# Mutating a minibinder against a bacterial peptidyl-prolyl cis-trans isomerase

The target is a bacterial peptidyl-prolyl cis-trans isomerase.

Target sequence: MKPRVVTFHYTLKDKDGNLIDSSEGSHPLSYLEGGGQIISGLEDEIKNLKDGDKKIIPVSADKAYGVRNPDLVFDVPKSQFPQDEELQVGMMFQTDEPETIYTITEIKAETIMVDGNHPLAGVDLVFDVQIITTREATDEEVSHGHVHGEGGHHHHH

Starting binder: MKITVYSGKYIALVYEQYYDPKVYDKLSEKEKKEFDKVKKLFEKYVEKNGADALIFFRVAIKKWLKQ

This is the structural model for those sequences.
């Protein structure tokens, strides 16, 4: 069976009903099935949904963005940052290790506290999903491993 | 260790450009340099993580705007 390209809107809440994010009033998300482009706890539940379907999908943290890793929370000397930058809480940075994006969480006298966890790490989630469209992926999309065309405007080669 | 810092302003602009490709043309040459730095981060993360990267950046931008 050929993979689909699925386009959907979502409203995302924690288990207490607090709103985290919603794509409503903005752009829907599109993904290519089987490419690891959305969390597995969500993809497994969308797999059999069709155009117009709605579903409320609880996803535990371990099947969403993972548990918090305390090893990704630490202090970095201010001397290691570019000296021509005025550092602020909420700024992001990377090191030579390109896999992790860190966020500055606290500016101290001589150090900067940083957090490399996903913003939703450790959070049990509830996705309220509305399927907008589904279609068979093109052979080119399957070969390239990403969605082409509308919804996700990809001008870059 | 080399650290590259990314401004929340330019993260938000790169996210907007992803859906409206006319944002870049309105930037000064100085702003384009900062934008291009963040764009490399954004594109690499989207390439690796797909639609989940867009959720990541949406949540991150909202936290930054609440500052």
């Amino acid at each position: 069976m050929k993979p689909r390209v699925v386009t959907f809107h979502y409203t995302l809440k924690d288990k207490d009903g607090n709103l985290i994010d919603s794509s409503e009033g903005s752009h829907p998300l599109s993904y290519l099935e089987g490419g690891g482009q959305i969390i597995s706890g969500l993809e497994d539940e969308i797999k059999n949904l069709k155009d117009g379907d709605k579903k409320i999908i609880p996803v535990s943290a371990d099947k969403a963005y993972g548990v918090r890793n305390p090893d990704l929370v630490f202090d970095v000397p201010k001397s290691q940052f570019p000296q021509d930058e005025e550092l602020q809480v909420g700024m992001m940075f990377q090191t030579d290790e390109p896999e992790t994006i860190y966020t500055i969480t606290e500016i101290k006298a001589e150090t900067i506290m940083v957090d490399g966890n996903h913003p939703l790490a450790g959070v049990d989630l509830v996705f309220d999903v509305q399927i907008i469209t589904t279609r068979e992926a093109t052979d080119e999309e399957v070969s390239h491993g990403h969605v082409h065309g509308e919804g996700g405007h990809h001008h870059h080669h | 260790m080399k650290i590259t810092v990314y401004s929340g302003k330019y993260i938000a602009l790169v996210y907007e450009q992803y859906y409206d490709p006319k944002v870049y043309d309105k930037l000064s040459e100085k702003e384009k340099k900062e934008f291009d730095k963040v764009k490399k981060l954004f594109e690499k993360y989207v390439e690796k993580n797909g639609a989940d990267a867009l959720i990541f950046f949406r949540v991150a931008i909202k936290k930054w705007l609440k500052q």

All structures and binding outcomes here are computed predictions, not measurements.

## Round 1: Val5Leu, Glu47Lys, Phe56Tyr

Val5, in the binder's N-terminal loop, touches target Pro82, Leu87 and Met91. Glu47 in helix 2 has no steady partner, while Phe56 in helix 3 sits against target Met92, Ile101, His118 and Pro119.

Predicted affinity falls, so the starting design remains the running best. Leu5 trades target Pro82 and Leu87 for Phe81 and Glu85, and Tyr56 loses Met92 and Ile101. Poorer hydrophobic packing may be responsible, though no mutation is isolated.

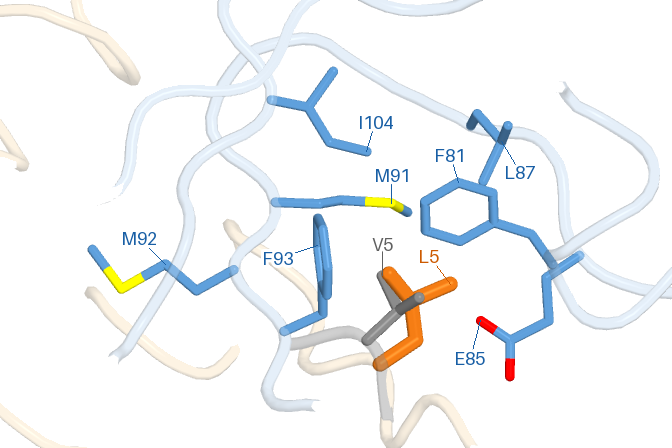
Val5Leu (old side chain gray, new orange) with target Phe81, Glu85, Leu87 and Met91 (blue). Here and below, any dashes link polar atoms that lie close in one sampled model; a bond that most other predictions lack is treated as absent in the text.

## Round 2: Tyr6Gln, Leu54Glu

Binder Tyr6 lies along the target strand from Met92 to Gln94, pairing backbones with Met92 and hydrogen bonding to Gln94. Leu54 in helix 3 touches target Leu29.

Predicted binding is reduced. Glu54 keeps its contact and hydrogen bonds to target His153, but Gln6 only grazes the strand, suggesting that the aromatic ring helps hold the loop there.

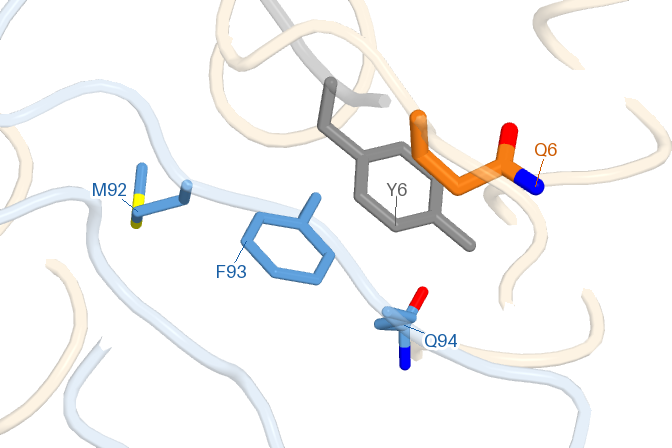
Tyr6Gln with target Met92, Phe93 and Gln94.

## Round 3: Val5Leu, Ala51Val

Binder Val5 touches target Pro82, Leu87 and Met91. Ala51, at the start of helix 3, contacts target Leu29 and pairs backbones with Gln37.

The pair lowers predicted affinity. Val51 adds target Tyr31 and Ile38, and Leu5 shifts as before. The cost may lie elsewhere: binder Ile3 leaves target Pro82, and binder Lys37 loses its salt bridge to Glu85.

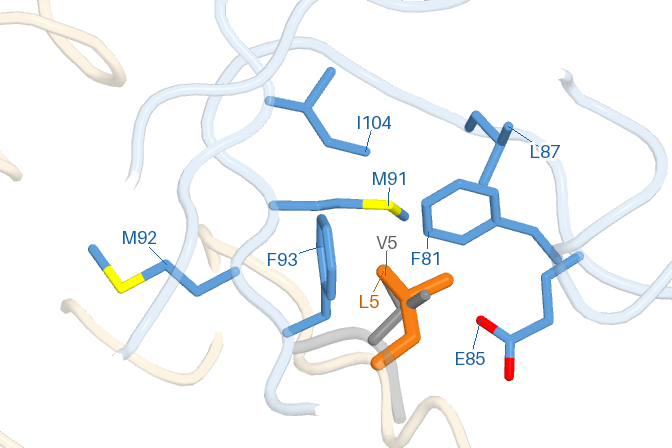
Val5Leu with target Phe81, Glu85, Leu87 and Met91.

## Round 4: Lys48Val, Phe57Trp

Lys48 in helix 2 forms a salt bridge with target Glu99, and Phe57 in helix 3 just brushes target Ile101.

Predicted binding is reduced. Trp57 reaches target Met92, but the Glu99 bridge disappears, as does binder Lys37's bridge to Glu85. The lost charge pairing probably outweighs the added packing.

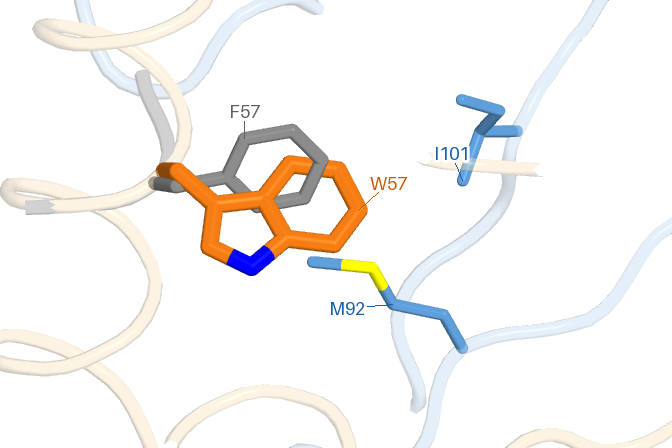
Phe57Trp with target Met92 and Ile101.

## Round 5: Val5Leu, Lys63Arg

Binder Val5 touches target Pro82, Leu87 and Met91, while Lys63, late in helix 3, scarcely reaches target Pro119.

Predicted affinity rises, and this becomes the running best. Leu5 now gains target Phe81 and Glu85 while keeping Pro82 and Leu87. Arg63 rests on target Pro119 and hydrogen bonds to Thr103. Arginine's reach or the better-seated leucine could explain the gain.

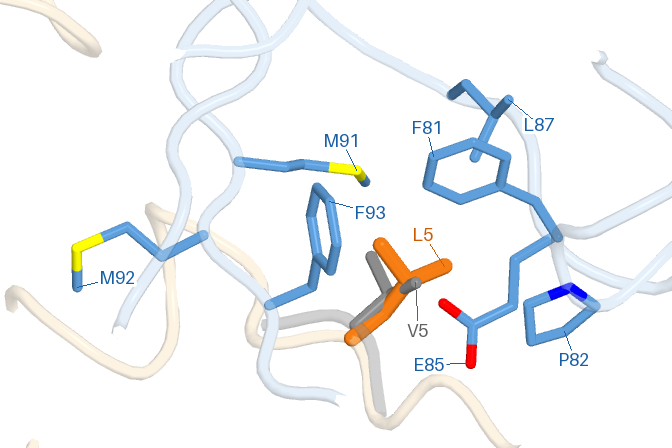
Val5Leu with target Phe81, Pro82, Glu85 and Leu87.

## Round 6: Val14Ala, Tyr19Phe

In binder helix 1, Val14 makes no lasting target contact, and Tyr19 touches target His27 and Gly151.

Predicted affinity falls. Phe19 keeps only His27, and Ala14 stays off the interface. These small contact changes do not explain the result.

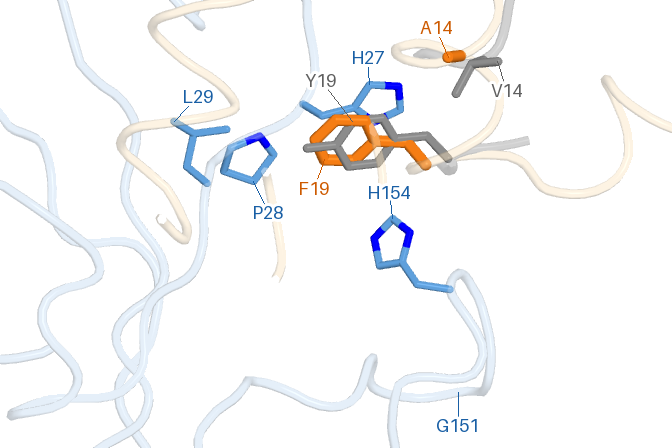
Tyr19Phe and Val14Ala with target His27 and Gly151.

## Round 7: Tyr6Arg, Asp52Gln

Binder Tyr6 lines the target's Met92 strand. Asp52 in helix 3 contacts target Ile38 and hydrogen bonds to Tyr65 and the backbones of Gln37 and Ile39.

Predicted binding is sharply reduced. Arg6 gives up the strand for a salt bridge with target Asp96, and Gln52 keeps the backbone bonds but loses Tyr65. Either loss could matter.

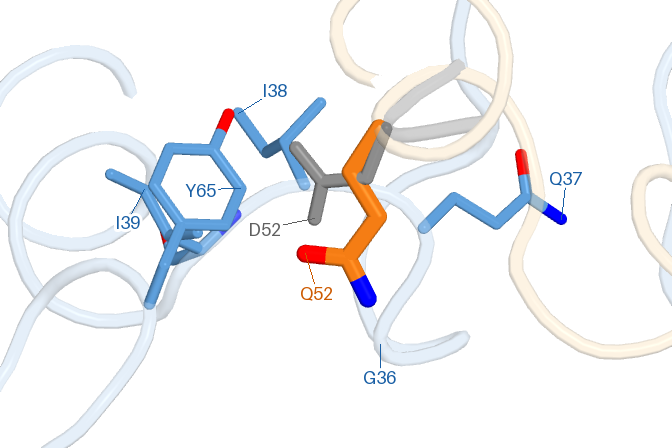
Asp52Gln with target Gln37, Ile38, Ile39 and Tyr65.

## Round 8: Asp52Ile, Lys62His

Binder Asp52 bonds to target Gln37, Ile39 and Tyr65. Further along helix 3, Lys62 forms a salt bridge with target Asp21.

Predicted affinity falls steeply. Ile52 loses the Ile39 and Tyr65 bonds, and His62 offers Asp21 a hydrogen bond in place of the bridge. A nonpolar residue at 52 probably leaves the target's donors unsatisfied.

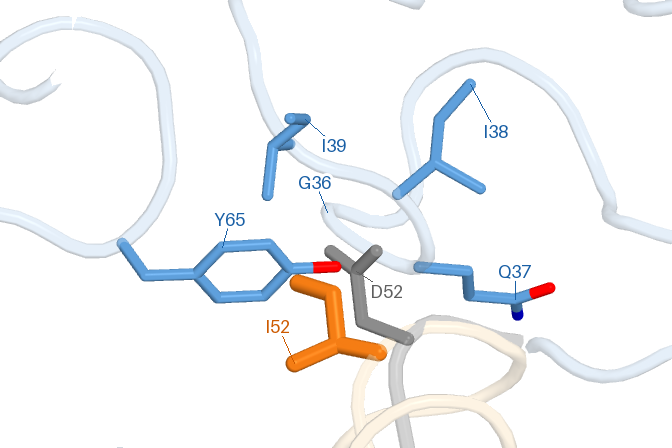
Asp52Ile with target Gln37, Ile38, Ile39 and Tyr65.

## Round 9: Gly50Ala, Asp52Met

Gly50, in the loop before helix 3, skims target Gln37, close to binder Asp52's bonds with Gln37, Ile39 and Tyr65.

The result is a large fall in predicted affinity. Ala50 adds little, and Met52 lies against target Ile38, Ile39 and Tyr65 without hydrogen bonds. Packing seems a poor substitute here, though losing glycine might also strain the turn.

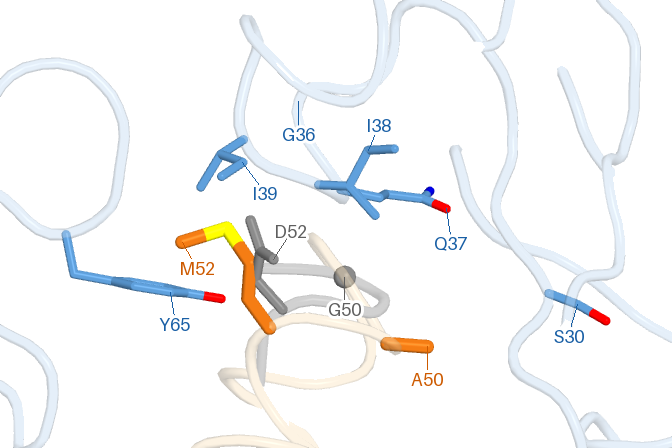
Asp52Met and Gly50Ala with target Gln37, Ile38, Ile39 and Tyr65.

## Round 10: Gly8Pro, Leu41Phe

Gly8 starts helix 1 with no steady partner, and Leu41 in helix 2 touches target Gln94 and Ile101.

Predicted binding is improved, so both mutations join the running best. Pro8 nestles against target Gln88, Gly90 and Met91, and Phe41 adds target Met92, although binder Thr4 and Tyr6 lose hydrogen bonds to Gln94. Extra buried surface and a stiffer helix start may both contribute.

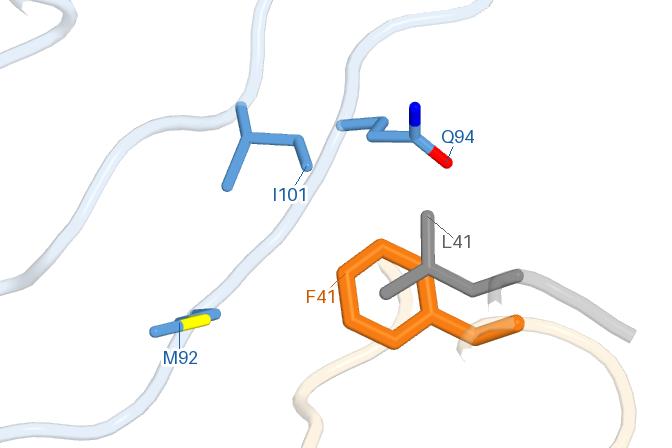
Leu41Phe with target Met92, Gln94 and Ile101.

## Round 11: Pro8Asn, Phe56Ile

Binder Pro8 covers target Gln88, Gly90 and Met91, and Phe56 spans target Met92, Ile101, His118 and Pro119.

Predicted binding is greatly reduced. Asn8 retains only Met91, and Ile56 only His118 and Pro119. Neither replacement appears to fill its site as well as a ring does.

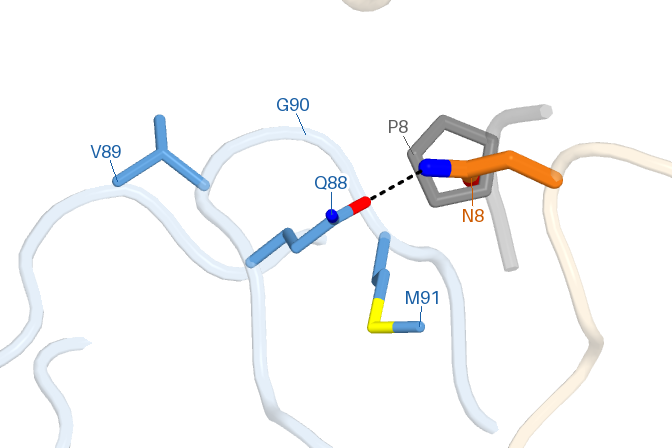
Pro8Asn with target Gln88, Gly90 and Met91.

## Round 12: Glu47Lys, Phe56Tyr

Binder Glu47 lacks a regular contact, while Phe56 meets target Met92, Ile101, His118 and Pro119.

Predicted binding is essentially unchanged, and the running best stays. Lys47 merely brushes target His146. Unlike in round 1, Tyr56 preserves phenylalanine's contacts, so tolerance of tyrosine seems to depend on the surrounding design.

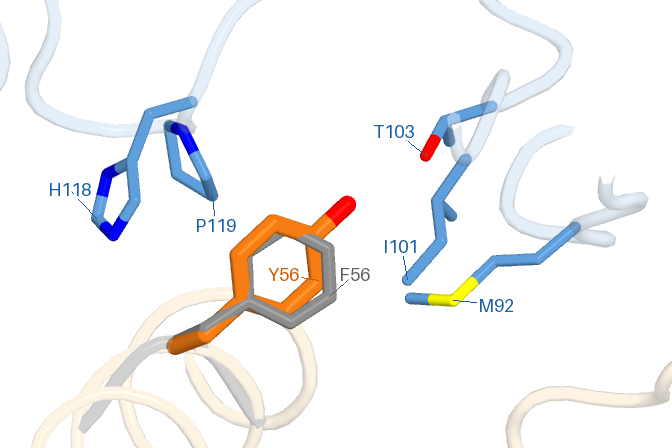
Phe56Tyr with target Met92, Ile101, His118 and Pro119.

## Round 13: Ser7Pro, Val14Ala, Tyr19Phe

Binder loop residue Ser7 grazes target Met91, Val14 is off the interface, and Tyr19 touches target His27 and Gly151.

Predicted affinity holds about level, and nothing is carried forward. Pro7 settles against Met91, while Phe19 loses Gly151. Proline's packing may offset the cost that the other mutations show in round 6.

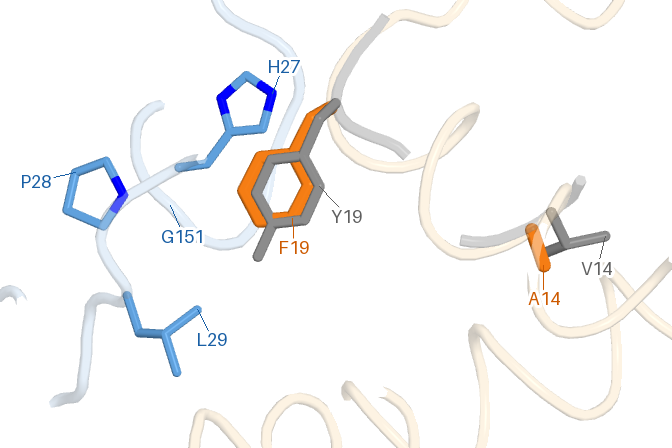
Tyr19Phe and Val14Ala with target His27 and Gly151.

## Round 14: Leu5Met, Ile55Tyr

Binder Leu5 sits among target Phe81, Pro82, Glu85, Met91 and Phe93. Ile55 in helix 3 touches target Tyr10 and Leu29.

Predicted affinity drops sharply. Met5 keeps the same neighbors, whereas Tyr55 leaves Leu29 and reaches target Leu12, Asp21 and Leu120. The bulky, partly polar tyrosine is the likelier cause, despite its wider contacts.

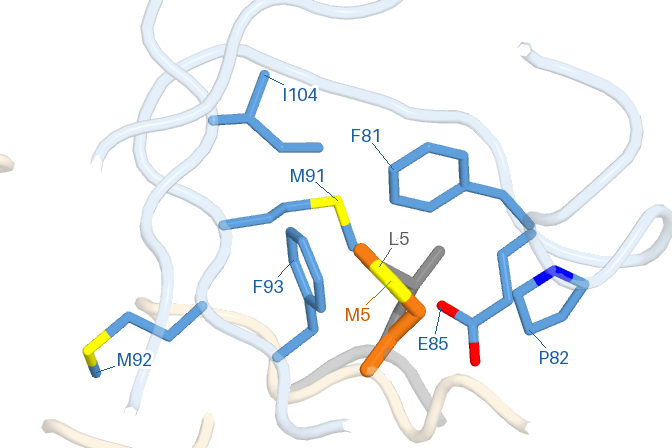
Leu5Met with target Phe81, Pro82, Met91 and Phe93.

## Round 15: Pro8Phe, Tyr19Phe

Binder Pro8 rests on target Gln88, Gly90 and Met91, and Tyr19 on target His27 and Gly151.

Predicted binding is reduced. Phe8 touches only Gly90, and Phe19 only His27. Together with round 11, this suggests that proline's compact shape suits position 8.

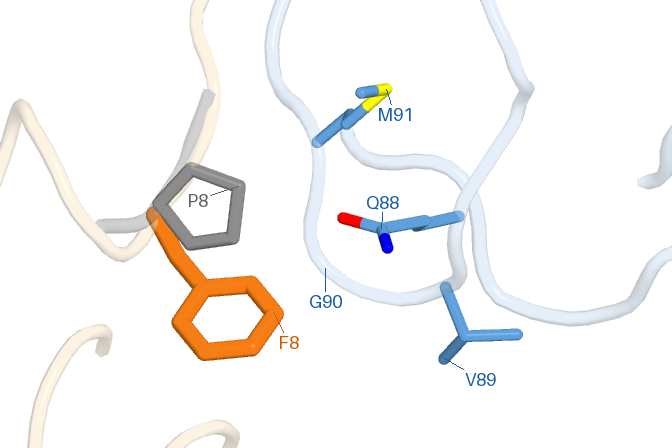
Pro8Phe with target Gln88, Gly90 and Met91.

## Round 16: Met1Leu, Tyr19Phe, Tyr45Gln

Binder Met1 touches target Thr95, Tyr19 meets target His27 and Gly151, and Tyr45 in helix 2 leans on target Ile101.

Predicted affinity rises, and all three enter the running best. Leu1 loses Thr95 and Phe19 loses Gly151, but Gln45 keeps Ile101 and adds a hydrogen bond to target Gln94. That bond is a plausible, though unisolated, source of the gain.

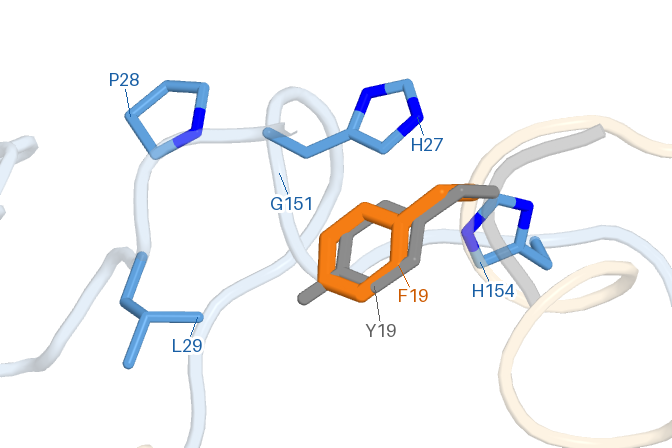
Tyr19Phe with target His27, Pro28, Leu29 and Gly151.

## Round 17: Phe35Tyr, Phe41Glu, Phe56Gln

Phe35 in helix 2 has no steady target partner. Binder Phe41 touches target Gln94 and Ile101, and Phe56 spans target Met92, Ile101, His118 and Pro119.

Predicted binding is much reduced. Tyr35 stays off the interface, and Glu41 hydrogen bonds to target Gln94 while binder Gln45 stops doing so. Gln56 loses Met92 and Ile101. Swapping aromatic rings for polar groups probably leaves this greasy patch poorly covered.

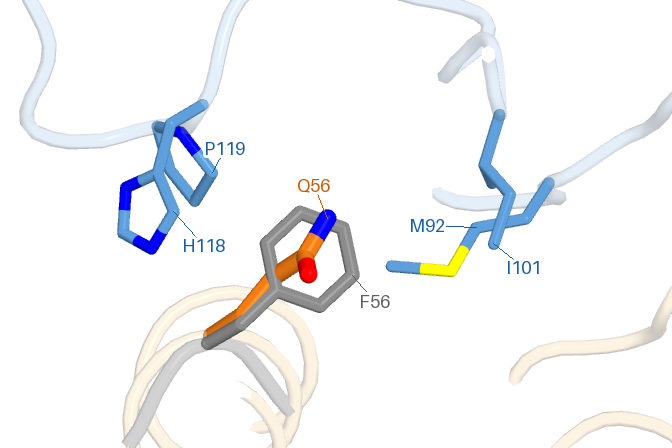
Phe56Gln with target Met92, Ile101, His118 and Pro119.

## Round 18: Leu5Phe, Phe56His

Binder Leu5 contacts target Phe81, Pro82, Glu85, Met91 and Phe93, while Phe56 contacts target Met92, Ile101, His118 and Pro119.

Predicted affinity falls. Phe5 exchanges Pro82 and Glu85 for target Leu87 and Ile104. His56 loses Met92 and Ile101, perhaps because its ring is smaller and more polar; either change could contribute.

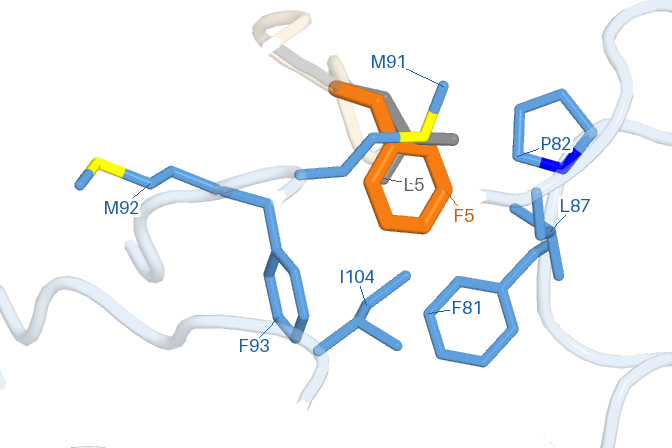
Leu5Phe with target Phe81, Leu87, Met91, Phe93 and Ile104.

## The resulting design and what the predictions favor

The overall best comes from round 16, with predicted binding far better than the start's. It carries Met1Leu, Val5Leu, Gly8Pro, Tyr19Phe, Leu41Phe, Tyr45Gln and Lys63Arg.

Final binder: LKITLYSPKYIALVYEQYFDPKVYDKLSEKEKKEFDKVKKFFEKQVEKNGADALIFFRVAIKRWLKQ

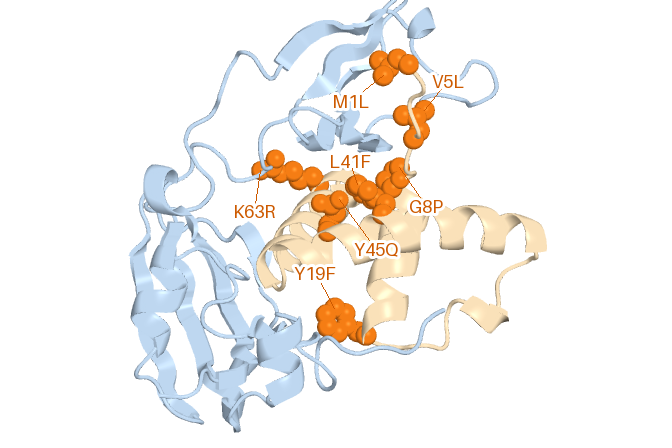
The final complex, with the target pale blue, the binder pale orange and the mutated side chains as orange spheres.

Because mutations come in groups, preferences at single positions are inferences. On binder helix 3, the predictions favor Asp52 for hydrogen bonding to target Ile39 and Tyr65, an aliphatic Ile55 against Tyr10 and Leu29, and phenylalanine (sometimes tyrosine) at 56 to reach from Met92 to Pro119. Binder Arg58 and Lys62 pair with target Asp21, and Arg63 reaches target Pro119.

Around the target's Met91 to Gln94 strand, they favor a binder with hydrophobic Leu5, aromatic Tyr6 and Phe41, compact Pro8 and hydrogen-bonding Gln45, plus lysines at 37 and 48 facing target Glu85 and Glu99.

They argue against replacing binder Asp52, putting tyrosine at 55, removing the ring at 6, or using smaller side chains at 56. New contacts often fail to make up for the well-matched ones they displace.